# Fitting a nanobody around an arginine on a zinc ribbon protein

An arginine sits where a helix of the target, a zinc ribbon domain-containing protein from the Bacteroidota/Chlorobiota group, gives way to a loop. It offered a nanobody both a charged tip to pair with and a long stem to lean against. All structures and binding outcomes here came from computational prediction, and none was measured experimentally.

Target sequence: MEDFKLIALKCPSCDSGLVVEVNDNVVYCSSCGNGYEIIDDNLVPIEINFAKPIVQGQGELIYKPFWLMNTYVNIISRNSSGGWISNLFGSPNKTEGNVLFYVPAFWMTIDSVKNLGGTFTLRNPVASPQKYNVKMTGFNFTKVDAKKIAEFIFLSIEAEKSDTLKDIKYDMKVQSMQILGVPFYKQPNGKLRDAVLGIEII

Starting nanobody: EVQLVESGGGQVETGGSLRLSCQASGSTSDIYSMAWFRQRPGKEREFVATIYRYDGATTYGSSVKGRFTISRDNAKSTVYLQMNSLKPEDTAVYYCYARTVSSFSWGQGTQVTVSS

Folding the sequences together gives this model.
Amino acid sequence: MEDFKLIALKCPSCDSGLVVEVNDNVVYCSSCGNGYEIIDDNLVPIEINFAKPIVQGQGELIYKPFWLMNTYVNIISRNSSGGWISNLFGSPNKTEGNVLFYVPAFWMTIDSVKNLGGTFTLRNPVASPQKYNVKMTGFNFTKVDAKKIAEFIFLSIEAEKSDTLKDIKYDMKVQSMQILGVPFYKQPNGKLRDAVLGIEII
Amino acid sequence: EVQLVESGGGQVETGGSLRLSCQASGSTSDIYSMAWFRQRPGKEREFVATIYRYDGATTYGSSVKGRFTISRDNAKSTVYLQMNSLKPEDTAVYYCYARTVSSFSWGQGTQVTVSS
Repeated sequence: MEDFKLIALKCPSCDSGLVVEVNDNVVYCSSCGNGYEIIDDNLVPIEINFAKPIVQGQGELIYKPFWLMNTYVNIISRNSSGGWISNLFGSPNKTEGNVLFYVPAFWMTIDSVKNLGGTFTLRNPVASPQKYNVKMTGFNFTKVDAKKIAEFIFLSIEAEKSDTLKDIKYDMKVQSMQILGVPFYKQPNGKLRDAVLGIEII
Repeated sequence: EVQLVESGGGQVETGGSLRLSCQASGSTSDIYSMAWFRQRPGKEREFVATIYRYDGATTYGSSVKGRFTISRDNAKSTVYLQMNSLKPEDTAVYYCYARTVSSFSWGQGTQVTVSS
């Protein structure tokens, strides 16, 4: 199989070669740790940080990308008392506040998106993200895709904790976005298990 | 803005127990999780235990699992670390940590010394 390479194949910061798939929207330089969005064939810097592994597991440790989305959520109306997100706003009567959505930026089943993304979002478990020179591939999961998945995660979790899915009216305003590399064990059985919370995915 | 104050550190013999406390103040309703980290002499700061506000779930570092227990008292905005079966290797400065949506806070640390 032949690799595709774009004209901008060198890191703007360290001049190292970059391997870019034809559909990638984000690329990561493993030599210097800088990340870039690809916009109109230009490399635009984007913040990338990495979580440290916490829990033990079996298999090779690899890093997978998440969009971290600091998002202001305003629940305008619903026909039942609070879901999980009201518990994150801090005060019993609050219907709005910031949520840091953890949106996986790689393929998995819809149930795995709900479980992995939902649990990471509910717990916000990454204590001290840091710059780290690890290998992580580029990806084609856009900021627009990430917002759609964040809404899916929000609605899926609200449905599981309350019966509000049908009649909930809400607004979500994205405040900032960055990339988080999350460590996973590539287990002998072929399944991935994250090294932060220990959630298994397919 | 969350401020964290640790207490309960001290000296204890091998096999003994200590209970650390961490009281949070300020915007405590914004806290997602509270955790304990420690820094042993000559080592980097390492994870000890976390408790999550949403569901009360806990996670432990492998070197302390089964011996240490994290718990909370929401009325007092306080998190505890019960340390049992202490070993000389547990000698460290123990730090409280709190995570909010966009920020995090560290306490000043409390010294634990385990003598043989």

Numbering is sequential along each chain. The arginine is target R123, and every swap was made in the nanobody, on the incumbent, the best design so far.

## The loops around target N124

The first variant, Y32I, replaced a CDR1 tyrosine lying against target L88 and N124. Predicted affinity fell steeply, and no reliable pose emerged. Isoleucine may have lacked the ring's reach.

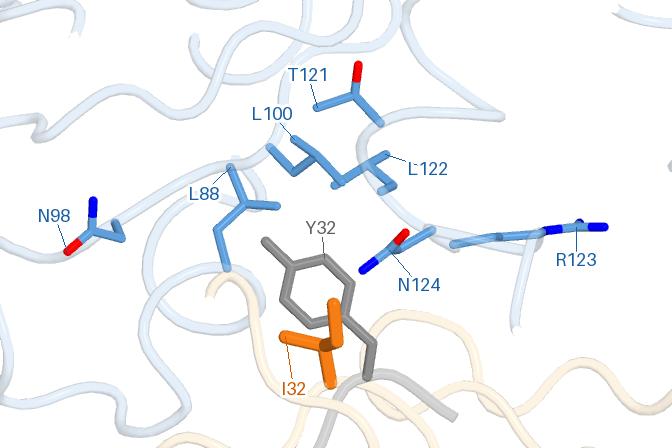
Y32I near target L88 and N124, with the old side chain gray, the new one orange and target residues blue. Here and below, any dashes link polar atoms that lie close in one sampled model; a bond that most other predictions lack is treated as absent in the text.

Y32W came with S33F, Y97R and V101T. S33 had grazed target N124, while in CDR3, Y97 hydrogen-bonded to the backbone of target A127 and V101 touched target N98. The modelled interface deteriorated badly. With the pose uncertain, no single swap could be blamed.

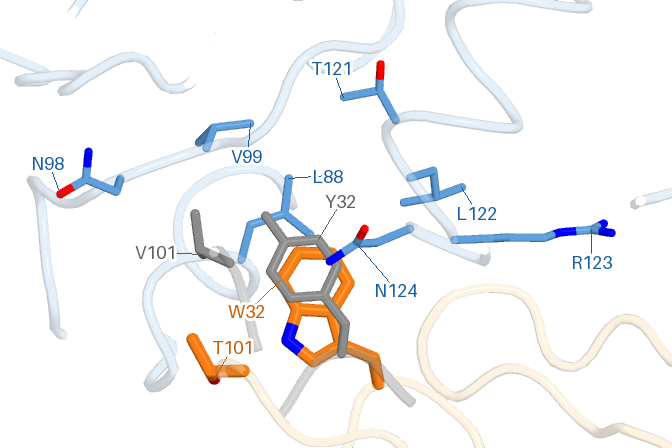
Y32W and V101T near target L88, N98 and N124.

Y54I and R99H changed a CDR2 tyrosine that touched target W84 and L122 and hydrogen-bonded to K161, and a CDR3 arginine hydrogen-bonded to target N124. The pair was inferior by the score, and left no dependable contacts to explain why.

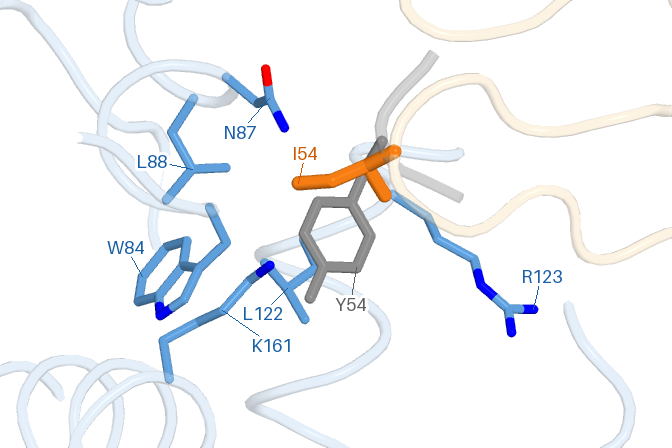
Y54I beside target W84, L122 and K161.

R99E alone reversed the charge facing target N124. It was computed to be strongly unfavorable. The pose was unresolved, but a shorter, acidic side chain may have suited this loop's backbone oxygens poorly.

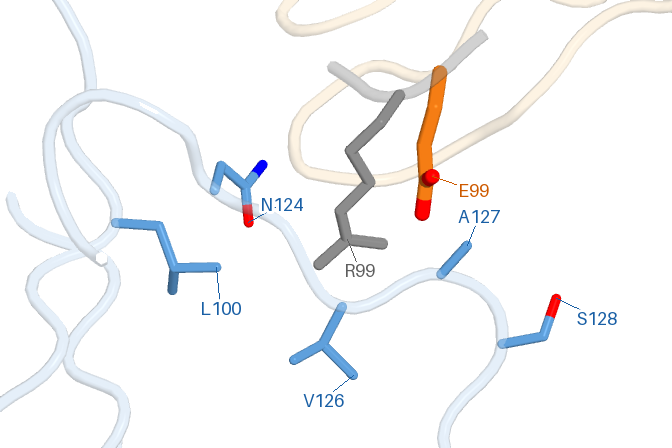
R99E beside target N124, V126 and A127.

## CDR2 across target R123 and L197

Still on the starting design, Y54I and R99H returned with Y52F and T59I. In CDR2, Y52 had rested on target R123, P125 and L197, and T59 had brushed target I54 and V55. Predicted affinity rose, and this variant became the incumbent.

F52 kept the tyrosine's partners, binder I54 fitted against target W84, N87, L122 and R123, and I59 reached target L197. H99 hydrogen-bonded to target N124, although binder T100 lost its backbone bond there. Since Y54I and R99H had fared worse by themselves, Y52F, T59I or both made the difference, plausibly by giving target L197 more hydrophobic neighbors.

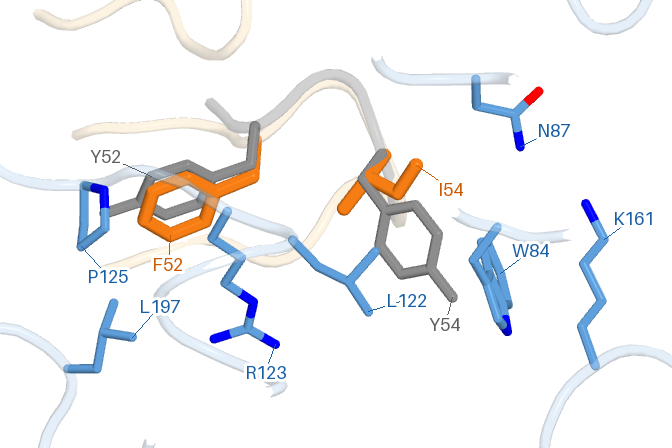
Y54I and Y52F among target W84, L122, R123, P125 and L197.

F52Y, I54Y and H99R restored the original residues at those contacts, alongside T100S at a CDR3 position now without a steady partner. The combination was expected to hurt greatly and gave no trustworthy pose. I59 was evidently insufficient in this setting.

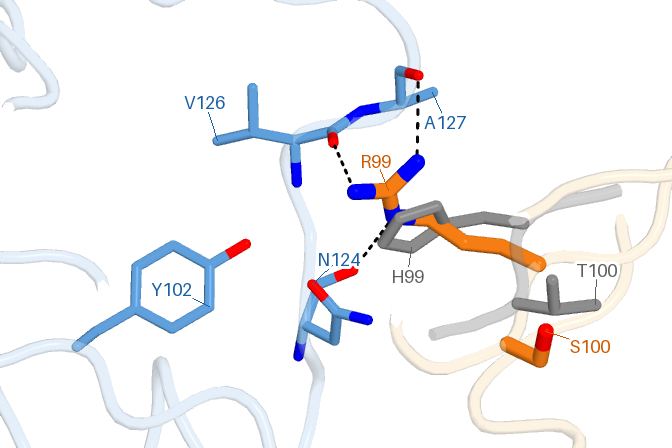
H99R and T100S near target Y102, N124 and A127.

F52G removed the ring spanning target R123, P125 and L197. The modelled interface deteriorated. Glycine only skimmed R123, and although binder Y32 found new partners, binder R53, I54 and S62 lost contacts with target N87, W84 and Q56, respectively. The ring probably helped seat the whole nanobody.

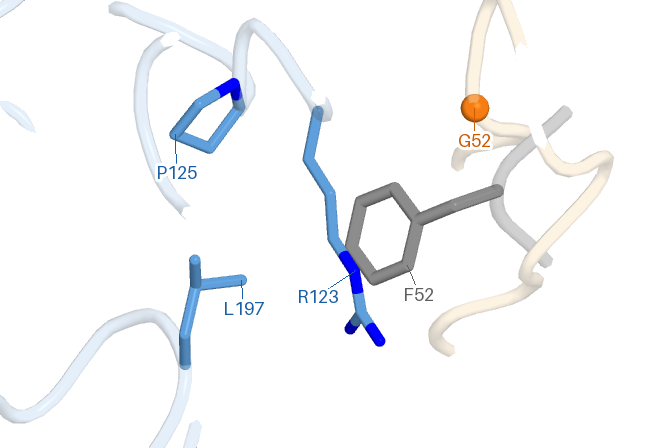
F52G opposite target R123, P125 and L197.

The next variant combined Y32Q and F52D with R53H and F104W. In CDR2, R53 had bonded to the backbone of target N87, and in CDR3, F104 had leaned on target A127. Predicted affinity dropped sharply, with no settled pose. Losing the rings at 32 and 52 was a likely cause, given the earlier single swaps.

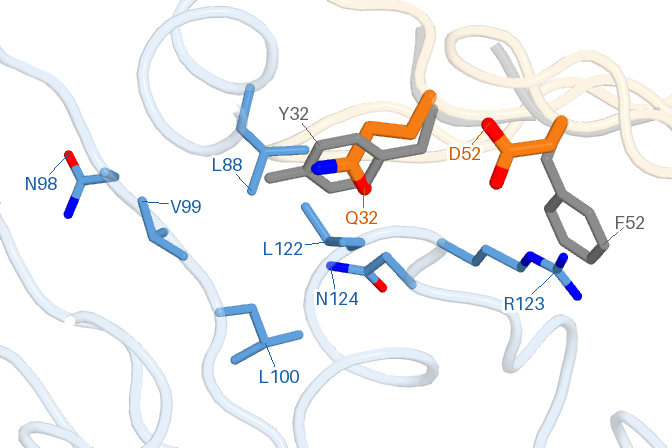
Y32Q and F52D, overlaid on the incumbent's pose, near target L88, R123 and N124.

I59T and F104G trimmed the side chains touching target L197 and A127, respectively. This variant was far inferior by the score and could not be placed reliably. Either loss of nonpolar surface might have been responsible.

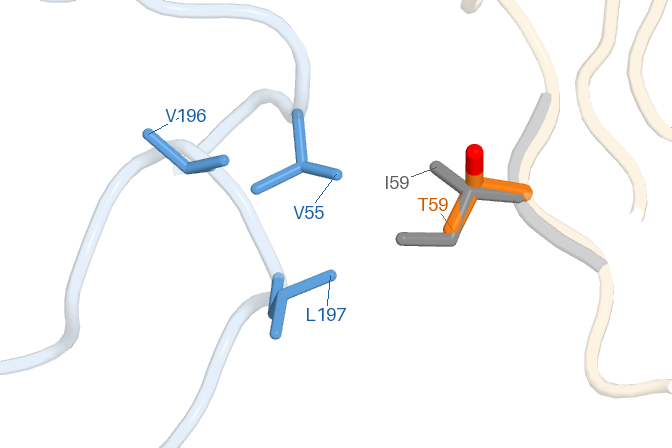
I59T near target V55, V196 and L197.

I59S changed only the residue against target L197. It was computed to be highly unfavorable. No clear pose resulted, but serine, like threonine, is smaller and more polar than isoleucine, suggesting that this patch needed hydrophobic bulk.

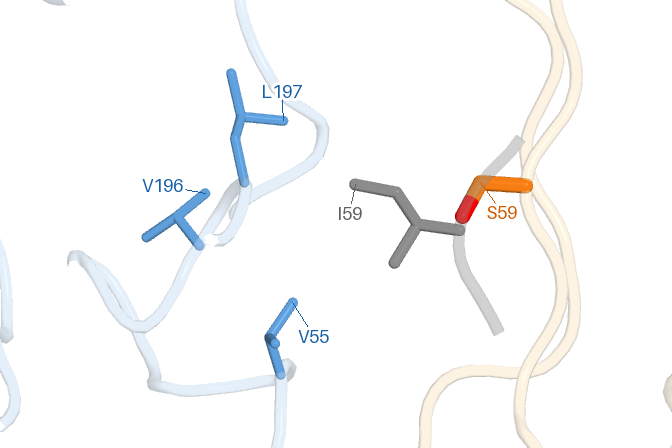
I59S near target V55, V196 and L197.

## CDR3 at target A127 and S128, and the edge of CDR2

A57G altered a CDR2 alanine that scarcely met target R123, while F104E replaced the ring on target A127. The modelled interface improved, and both swaps entered the incumbent.

The pose shifted. E104 still touched target A127 and added a hydrogen bond to S128, whose hydroxyl suits a carboxylate. H99 gained contact with target P125 and A127, while binder R53 and Y97 lost their bonds to the target backbone. G57 remained at the fringe of target R123. The new bond may have helped, but neither swap was tested alone.

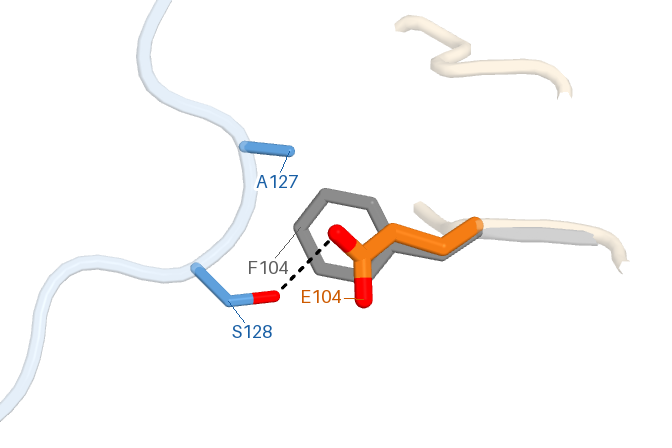
F104E beside target A127 and S128, with the earlier binder overlaid on the variant's pose.

G57N put a side chain back at that fringe. Predicted affinity fell a long way, and the pose became uncertain. Both alanine and glycine had been accommodated, so the loop may have had room only for something small.

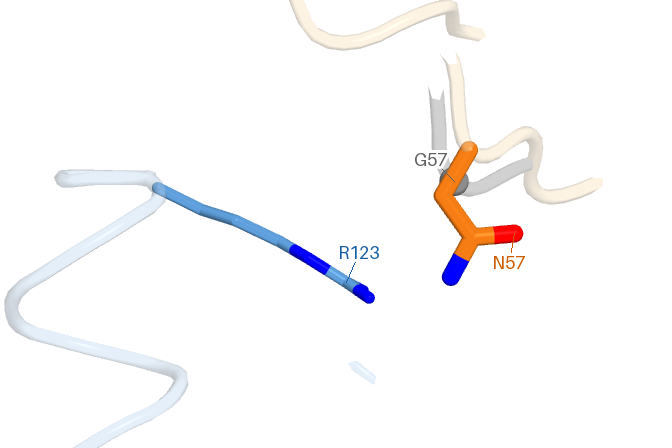
G57N beside target R123.

D55S removed CDR2's salt bridge to target R123, and Y97A shortened a tyrosine by then only grazing target A127. Together they were expected to hurt severely, and no dependable pose remained. The lost charge pair was a plausible cause, though Y97 might also have supported the nanobody's fold.

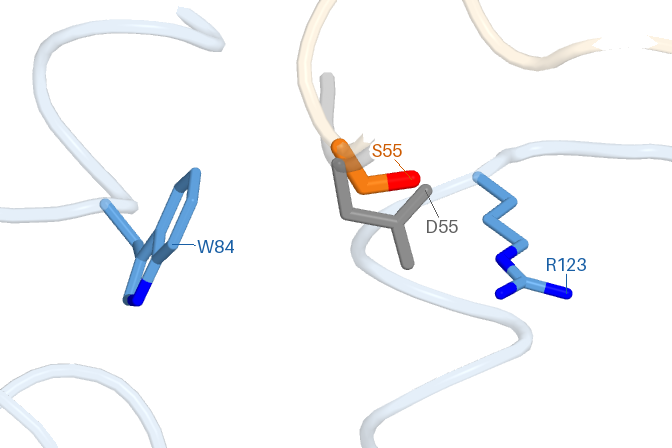
D55S, overlaid on the incumbent's pose, near target W84 and R123.

S103G changed a CDR3 serine with no lasting target contact. The variant was superior by the score and became the incumbent. Glycine had no steady partner either, so contacts did not explain the gain; extra backbone freedom beside E104 was one possibility.

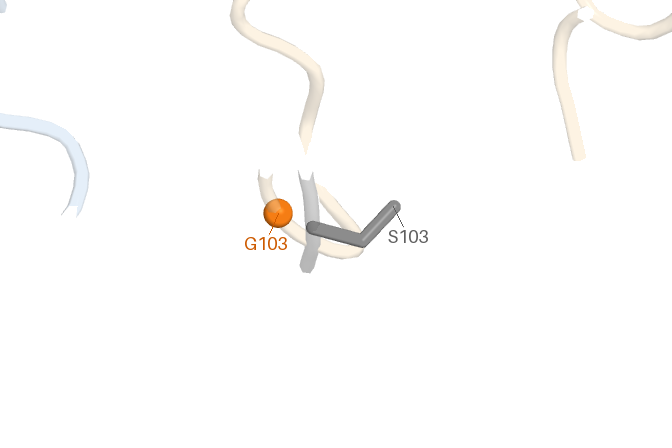
S103G, with no target residue close enough to be drawn.

## The rings around target P125

F52Y added a hydroxyl to the ring on target R123, P125 and L197, and H99Q replaced the histidine lying along target N124, P125 and A127. The pair was computed to be unfavorable.

Y52 kept the same partners. Q99 preserved the hydrogen bond to the backbone of target N124 but nestled only against A127. Elsewhere, binder F47 gained target V55, while binder Y32 left target N124 and the bonds to target Q56 and S128 disappeared. Histidine's flat ring may have fitted the loop better, though the swaps were not separated.

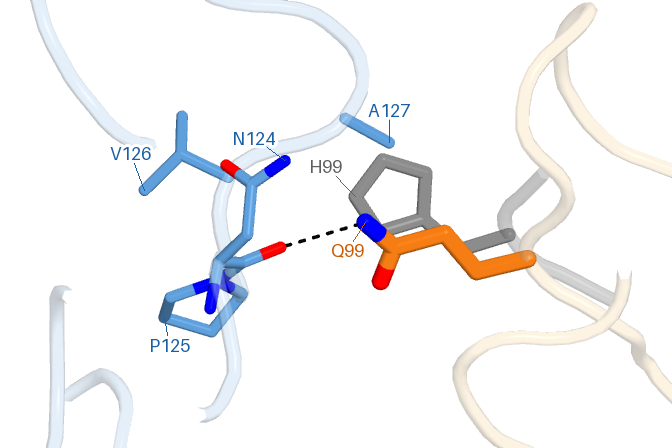
H99Q along target N124, P125, V126 and A127.

Y32R, F52Y, G57H and E104L changed the tyrosine on target N124, the ring over target P125, the glycine near target R123 and the glutamate bonded to target S128. The modelled interface deteriorated greatly, leaving no credible pose. Leucine's side chain cannot hydrogen-bond and histidine may have crowded position 57, but individual effects remained unknown.

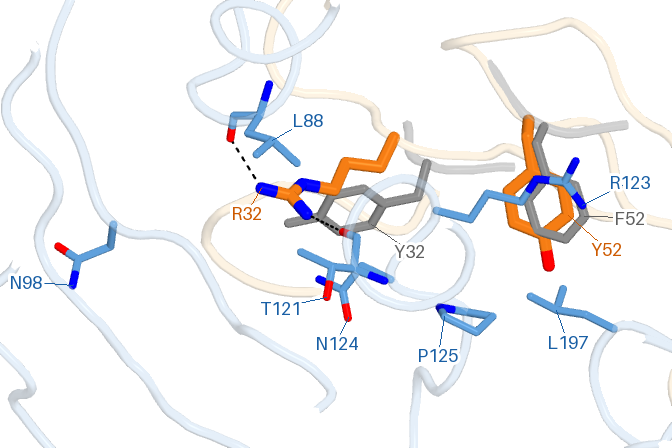
Y32R and F52Y near target R123, N124, P125 and L197.

## The interface as a whole

The best design was the S103G variant, which also carried Y52F, Y54I, A57G, T59I, R99H and F104E. Its predicted affinity was far above the starting nanobody's, and its interface was modelled with confidence.

Final nanobody: EVQLVESGGGQVETGGSLRLSCQASGSTSDIYSMAWFRQRPGKEREFVATIFRIDGGTIYGSSVKGRFTISRDNAKSTVYLQMNSLKPEDTAVYYCYAHTVSGESWGQGTQVTVSS

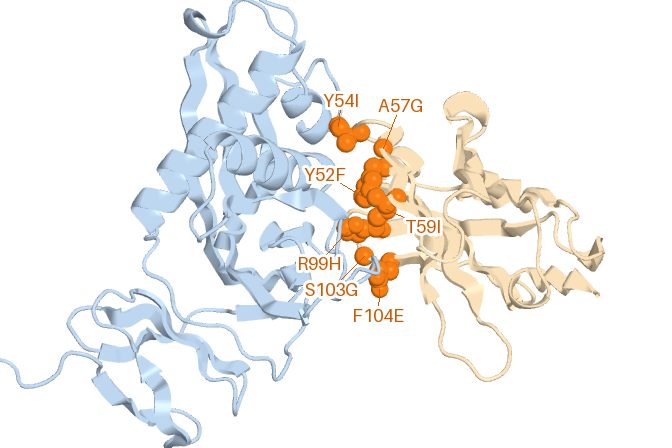
The final complex, with the target pale blue, the binder pale orange and side chains that differ from the start as orange spheres.

The predictions favored a binder that surrounded target R123 with phenylalanine at 52, isoleucine at 54 and a salt-bridging aspartate at 55, while a hydrophobic isoleucine at 59 covered target L197. Along the target loop from N124 to S128, they favored tyrosine at 32 for packing, with histidine at 99 and glutamate at 104 for both packing and hydrogen bonds. Framework F47 and S62 held target I54 and Q56, and glycine suited binder positions 57 and 103.

Several of these preferences were seen only in combination. The clearest things to avoid came from single swaps that lowered predicted affinity: losing the ring at 32 or 52, a small polar residue at 59, a larger side chain at 57, and an acid at 99.